The target, a vacuole morphology and inheritance protein 14 domain-containing protein from Rozella allomycis (possibly one domain of it): MASEQQVLFKNLSDKLYEKRKIAAIEVERSVKDMWQNRDIAKIKQTIEYLSQEFAFSVFPNSRNGGLIGLAAVAIAMGEVIS

The starting binder, a nanobody: QVQLQESGGGLVQPGGSLRLSCAASGSISSILLTGWYRQPPGKQREWVATIITGDIPVYADSVKGRFAISRDNAKNTVYLQMNDLKPEDTAVYYCNAVDDDGSSWGQGTQVTVSS

Computed backbone of the complex, before any changes:
């Protein structure tokens, strides 16, 4: 998990809708690349990180950001596969 | 290899409900996520809902508040409870599971919402 990707994940929780939207698109693109390279380990690490650090956070904006990120992962994996 | 079998589709009136089931068999211990996708007539397949390890549900905006995804680990089955169905929900619904080896798709189940 690169530090640049951690910054991207933090932007998922930004108070500005535009920044959250851009971050979600970038998460989707990143996961599509991981899937095309069959890097399942990195995808699993991404899901675990978004779950533990964001979706289960006590902070509402972090929870929302985590769910947005996980939705982007799901979209990327379904669209690339099909 | 994971094998998936969808069931529960059918014809329903607007405002009605259906529950779809996705039963998984085979090498199921490594499943990372299971999700539902749908293909409306003449359109591309689109994401509907996913349940992730740890039972975290995520939904597409178009179904949020109307659909609920859940998992029964004892039966290795993922459910999609669809409430307040609308004509635009008409589609073939596919189950997908992703594991360490790749992903698997079911054969699909038709949902038709028509008055």
């Amino acid at each position: 998990m690169a530090s640049e990707q951690q910054v991207l994940f933090k932007n998922l929780s930004d108070k500005l809708y535009e920044k959250r939207k851009i971050a979600a698109i970038e998460v989707e693109r990143s996961v599509k690349d991981m899937w095309q390279n069959r890097d399942i380990a990195k995808i699993k690490q991404t899901i675990e990180y978004l779950s533990q650090e964001f979706a289960f956070s006590v902070f509402p904006n972090s929870r929302n950001g985590g769910l947005i990120g996980l939705a982007a992962v799901a979209i990327a994996m379904g669209e690339v596969i099909s | 290899q994971v094998q998936l079998q969808e069931s529960g589709g059918g014809l329903v009136q607007p405002g009605g409900s259906l529950r779809l089931s996705c039963a998984a068999s085979g090498s199921i211990s490594s499943i990372l996520l299971t999700g539902w996708y749908r293909q409306p007539p003449g359109k591309q397949r689109e994401w509907v809902a996913t349940i992730i390890t740890g039972d975290i549900p995520v939904y597409a905006d178009s179904v949020k508040g109307r659909f609920a995804i859940s998992r029964d680990n004892a039966k290795n089955t993922v459910y999609l409870q669809m409430n307040d169905l609308k004509p635009e929900d008409t589609a073939v619904y596919y189950c997908n599971a992703v594991d360490d080896d790749g992903s698997s798709w079911g054969q699909g189940t038709q949902v038709t919402v028509s008055s």

The site is largely helical and hydrophobic. The binder's CDR2 residues Thr50, Ile52, Ile56 and Val58 cover a patch around target Leu67, Leu70, Ala71 and Ala74. CDR1 meets target Lys44 and Ile47, CDR3 meets target Trp35 and Met77, and framework Tyr37 and Trp47 lie along the target helix from Ala71 to Gly78. Numbering is sequential along each chain, and mutations are always in the binder. Every structure and outcome here is computed, and none comes from an experiment. The starting nanobody is our first working design.

We begin with Ile52Arg, which replaces a CDR2 side chain resting on target Leu70. With this mutation, predicted binding comes out far weaker than for the working design. No reliable pose emerges, but a long, charged side chain probably suits this greasy patch poorly.

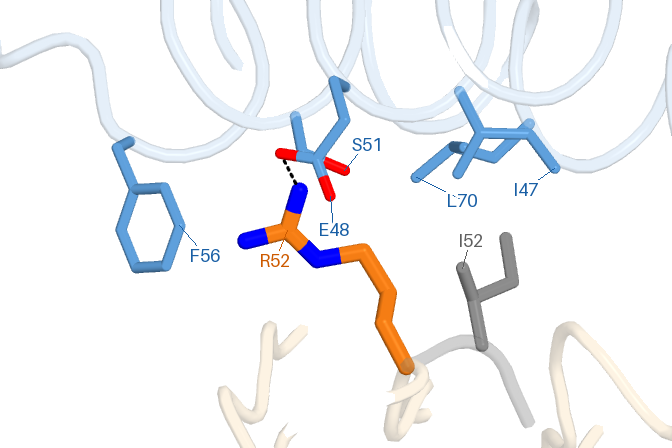
Ile52Arg near target Ile47, Glu48 and Leu70, with the old side chain gray, the new one orange and target residues blue. Throughout, dashed lines are the polar contacts of just the one model drawn; the text goes by what most predictions agree on, which may be fewer bonds.

Asp100Thr/Ser103Tyr changes CDR3, where the aspartate grazes target Ile40 and the serine lies against target Trp35. The mutant is predicted to underperform the working design. Its placement is uncertain, and neither mutation can be singled out.

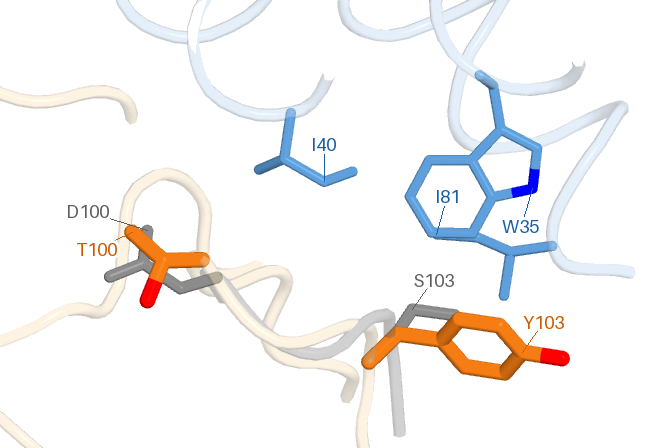
Asp100Thr/Ser103Tyr with target Trp35, Ile40 and Ile81.

Ile52Trp/Val58Asp replaces two residues touching target Leu70, with the valine also reaching Leu67 and Ala71. The pair is unfavorable for computed binding. There is no dependable pose, though both extra bulk and a carboxylate against nonpolar surface could be costly.

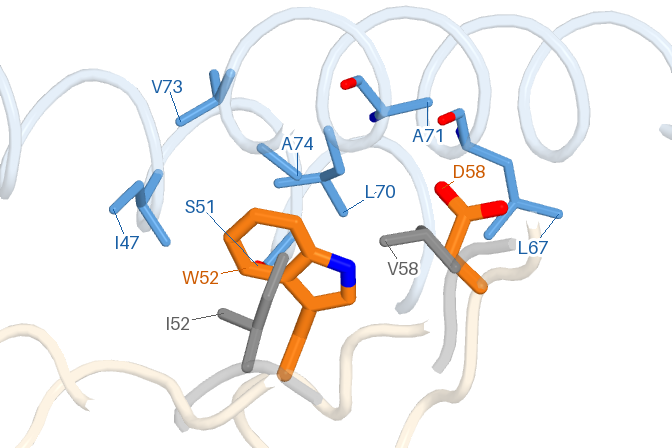
Ile52Trp/Val58Asp with target Leu67, Leu70 and Ala71.

Thr50Trp/Ile52Trp enlarges the residues lying on target Ala74 and Leu70, respectively. Modelled binding comes out weaker than for the working design. The binder finds no convincing position, perhaps because two indole rings cannot fit against the helix.

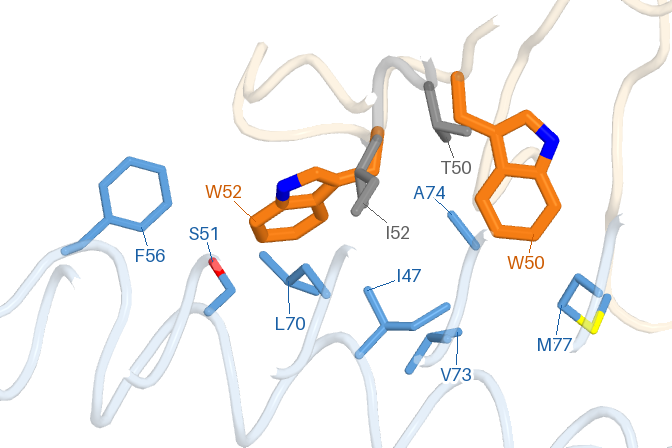
Thr50Trp/Ile52Trp with target Leu70, Ala74 and Met77.

Ile52Leu moves a branch point in the side chain touching target Leu70. It is predicted to outperform the working design by a wide margin, and takes its place. Leu52 keeps that contact while the framework contacts rearrange. Binder Tyr37 gains target Ile81 and Ser82 but loses its hydrogen bonds to the backbone of Ala74 and Gly78, and binder Trp47 trades target Ala71 for Gly78. Leucine and isoleucine are alike in size and hydrophobicity, so shape probably lets the binder settle better.

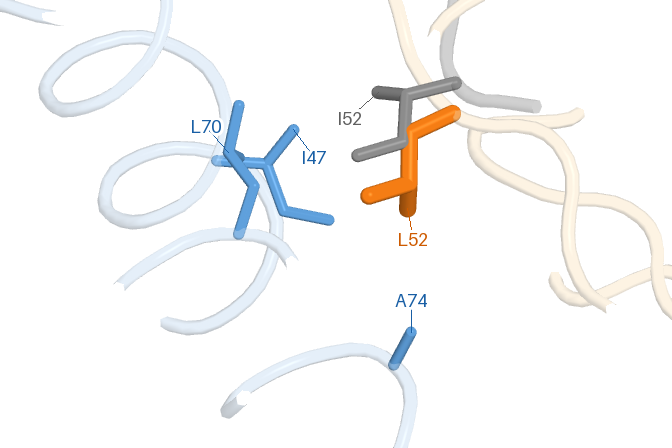
Ile52Leu with target Ile47, Leu70 and Ala74.

Ser103Gln lengthens a CDR3 residue that now only brushes target Trp35. This is strongly unfavorable for predicted binding. The pose is unresolved, so crowding by the longer side chain is only a guess.

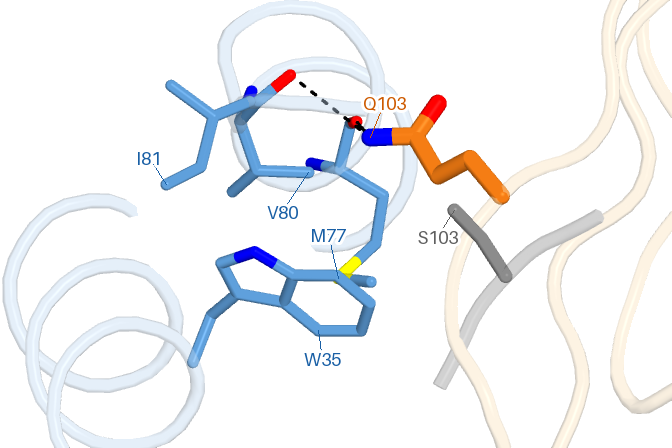
Ser103Gln with target Trp35, Met77 and Ile81.

In Ile56Phe/Pro57Ala/Asp100Glu, the outgoing isoleucine sits on target Leu67, the proline has no lasting contact, and the aspartate skims target Ile40 and Lys44. Computed binding comes out stronger, and all three mutations enter the working design. Binder Phe56 covers target Leu67 and Leu70, Ala57 stays clear, and Glu100 grazes target Ile40. Binder Val98 also picks up target Trp35. Broader hydrophobic contact may explain the gain, but no single mutation can claim it.

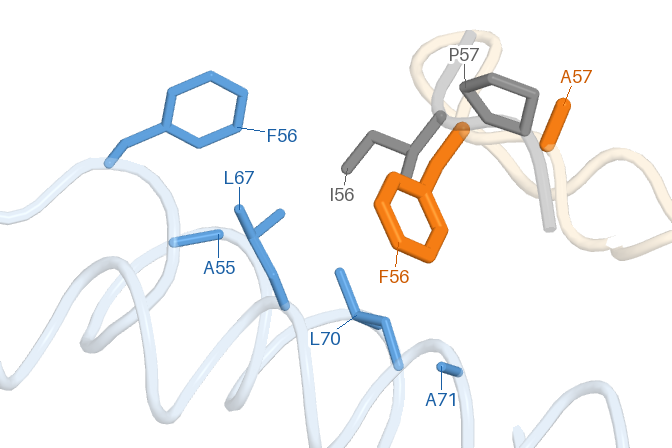
Ile56Phe/Pro57Ala with target Leu67, Leu70 and Ala71.

Asp101Ser removes a CDR3 charge in faint contact with target Ile40. The mutant falls short of the working design in the prediction. Serine touches Ile40 just as lightly, but binder Val98 loses target Trp35, which suggests an indirect effect through the loop.

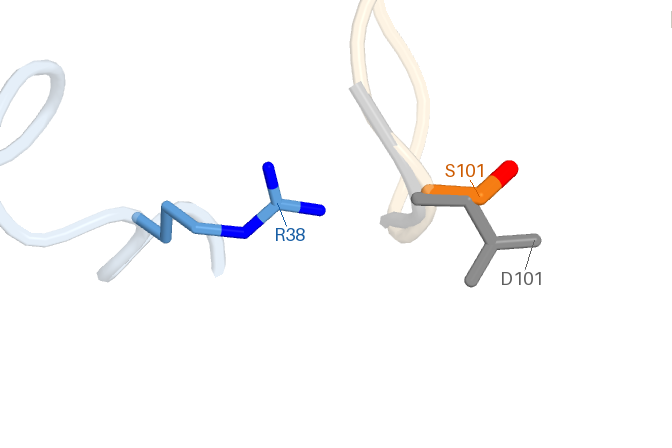
Asp101Ser with target Arg38.

Thr53Glu/Gly102Ser alters two marginal contacts, the threonine's with target Ile47 and the glycine's with target Trp35 and Ile40. The pair is highly unfavorable for modelled binding. Glu53 lands near target Glu48, Ser102 brushes Trp35, and the binder shifts, its Leu33 losing target Met77. Repulsion between the glutamates is plausible, although losing a flexible glycine could matter too.

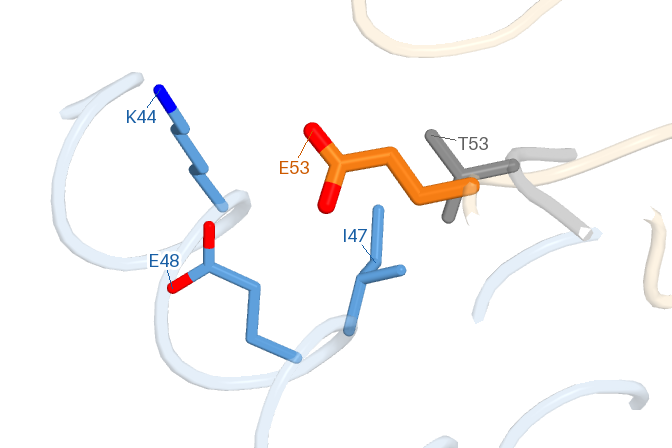
Thr53Glu with target Lys44, Ile47 and Glu48.

Leu33Ser/Asp99Tyr/Glu100Asp changes a CDR1 leucine seated on target Met77 and two CDR3 residues that skim target Ile40. Predicted binding comes out far weaker than for the working design. Asp100 meets Ile40 and forms a salt bridge with target Lys44, while Ser33 scarcely reaches Met77 and Tyr99 grazes target Trp35. The binder moves, gaining contacts through Leu32 and Leu52 but losing some through Tyr37 and Trp47. The gains apparently cannot repay the lost packing.

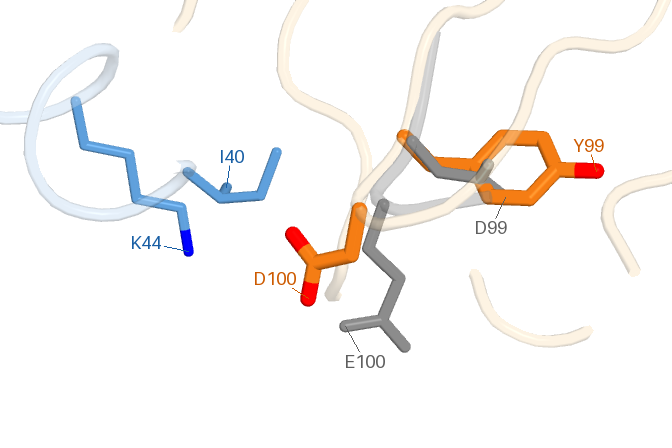
Asp99Tyr/Glu100Asp with target Ile40 and Lys44, the old binder overlaid on the new pose.

Val58Trp/Asp99Asn replaces a valine lying on target Ala71 and Ala74 and an aspartate just touching target Ile40. The mutant is predicted to trail the working design badly. No trustworthy pose results, possibly because tryptophan is too large for so close an approach to the helix.

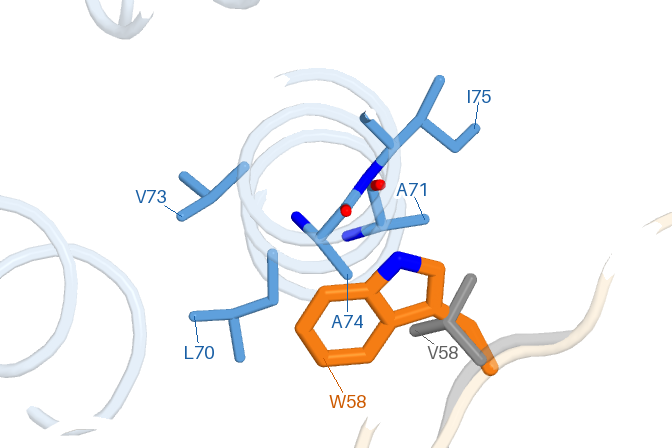
Val58Trp overlaid on the earlier design's pose, with target Ala71, Ala74 and Ile75.

Gly54Val/Val58Ala adds a side chain where CDR2 has no stable contact and trims the one on target Ala71 and Ala74. The pair is favorable for computed binding and is carried forward. Val54 reaches target Ile47, Ser51 and Leu70, binder Leu52 gains Ile47 too, and Ala58 only brushes Ala74. The new hydrophobic coverage may drive the gain, though the mutations are not tested apart.

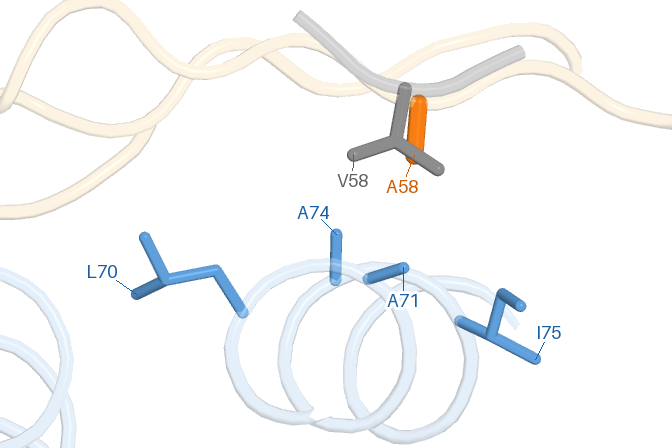
Val58Ala with target Ala71, Ala74 and Ile75.

Leu32Glu/Asp99Ser changes a CDR1 leucine against target Ile43 and Lys44, along with the aspartate grazing target Ile40. Modelled binding comes out much weaker than for the working design. Glu32 forms a salt bridge with Lys44 but gives up Ile43, and Ser99 remains peripheral. Despite some new contacts elsewhere, binder Leu33 loses target Met77 and binder Val54 loses target Ile47 and Ser51. A charge pair must pay to shed water, so it may be a poor exchange for this packing.

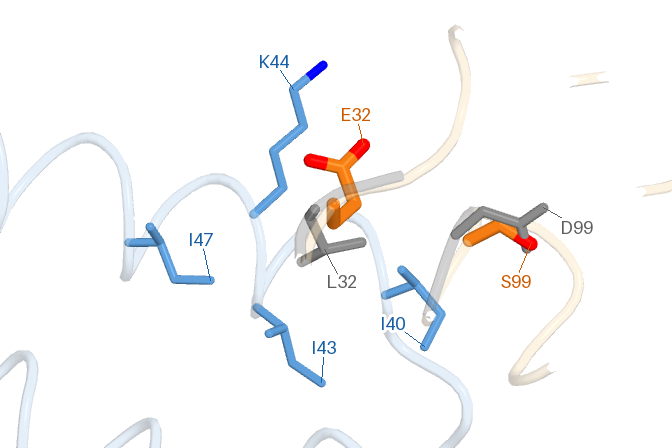
Leu32Glu/Asp99Ser with target Ile40, Ile43 and Lys44.

Ser103Phe puts a ring where serine lightly touches target Trp35. In the prediction, it falls far behind the working design. The ring does lie against Trp35, and binder Leu52 gains target Ala74, so the contacts do not explain the loss.

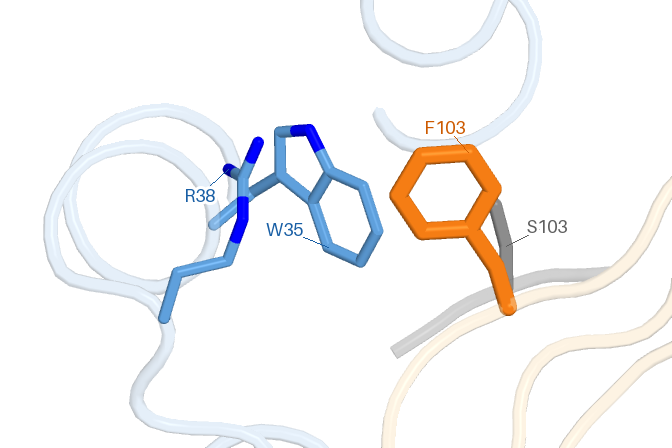
Ser103Phe with target Trp35 and Arg38.

Phe56Val/Asp101Leu shrinks the residue covering target Leu67, Leu70 and Ala71 and removes a charge at the fringe of target Ile40. The pair is favorable for predicted binding and joins the working design. Both new residues keep their predecessors' contacts. Binder Tyr37 regains its hydrogen bond to target Gly78, and binder Leu52 and Ala58 settle on target Ala74, while some packing on target Ile43, Ile47 and Ser51 is lost. The binder may sit more snugly on the helix, through either mutation or both.

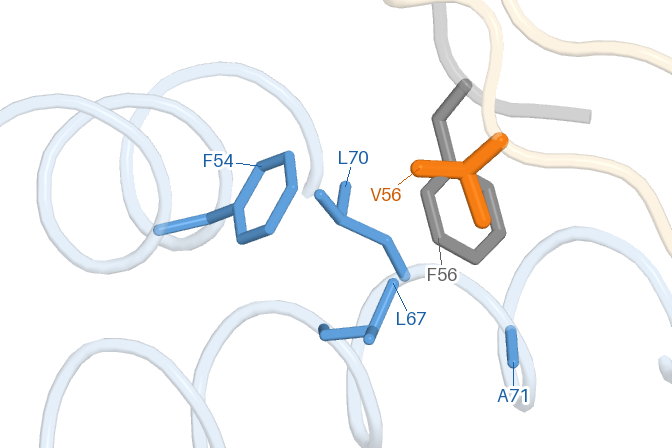
Phe56Val with target Leu67, Leu70 and Ala71.

Leu52Asp puts a carboxylate in place of the side chain on target Leu70 and Ala74. Computed binding comes out far weaker than for the working design. No clear pose remains. Aspartate branches much as leucine does, so burying its charge is the likely problem.

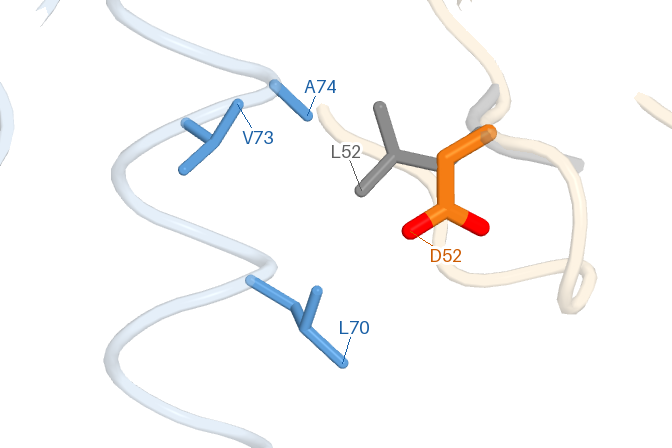
Leu52Asp overlaid on the earlier design's pose, with target Leu70, Val73 and Ala74.

The best design overall carries Ile52Leu/Gly54Val/Ile56Val/Pro57Ala/Val58Ala/Asp100Glu/Asp101Leu. It is predicted to bind far better than the start, with a confidently modelled interface.

Its sequence: QVQLQESGGGLVQPGGSLRLSCAASGSISSILLTGWYRQPPGKQREWVATILTVDVAAYADSVKGRFAISRDNAKNTVYLQMNDLKPEDTAVYYCNAVDELGSSWGQGTQVTVSS

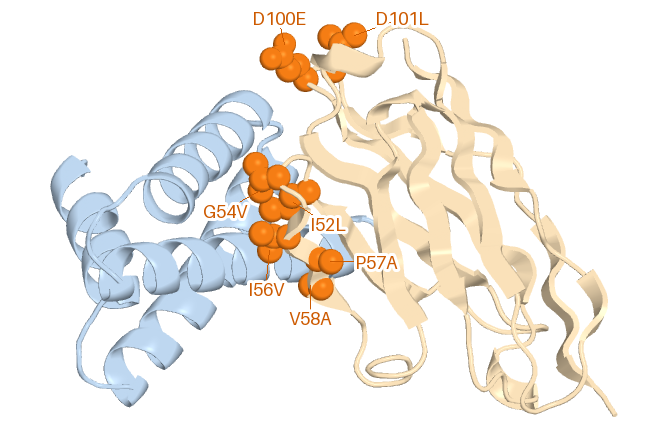
The final complex, with the target pale blue, the binder pale orange and side chains that differ from the start as orange spheres.

The predictions favor a binder with compact, nonpolar CDR2 side chains against the target helix from Leu67 to Ile75. Binder Leu52 has the clearest support, while Val54, Val56 and Ala58 succeed in combination with other mutations. Binder Thr50, Trp47 and Tyr37 extend the interface from target Ala74 to Ser82, and binder Asn96 and Trp105 meet target Ile81. The favored design also keeps hydrophobic Leu32, Leu33 and Val98 against target Lys44, Met77 and Trp35, and pairs its Glu100 with Lys44.

The predictions argue against charge at binder position 52 and against enlarging Ser103. More tentatively, since the evidence comes from combined mutations, they disfavor tryptophan at 50, 52 or 58, an acid at 53 or 58, and any salt bridge gained by giving up a CDR1 leucine.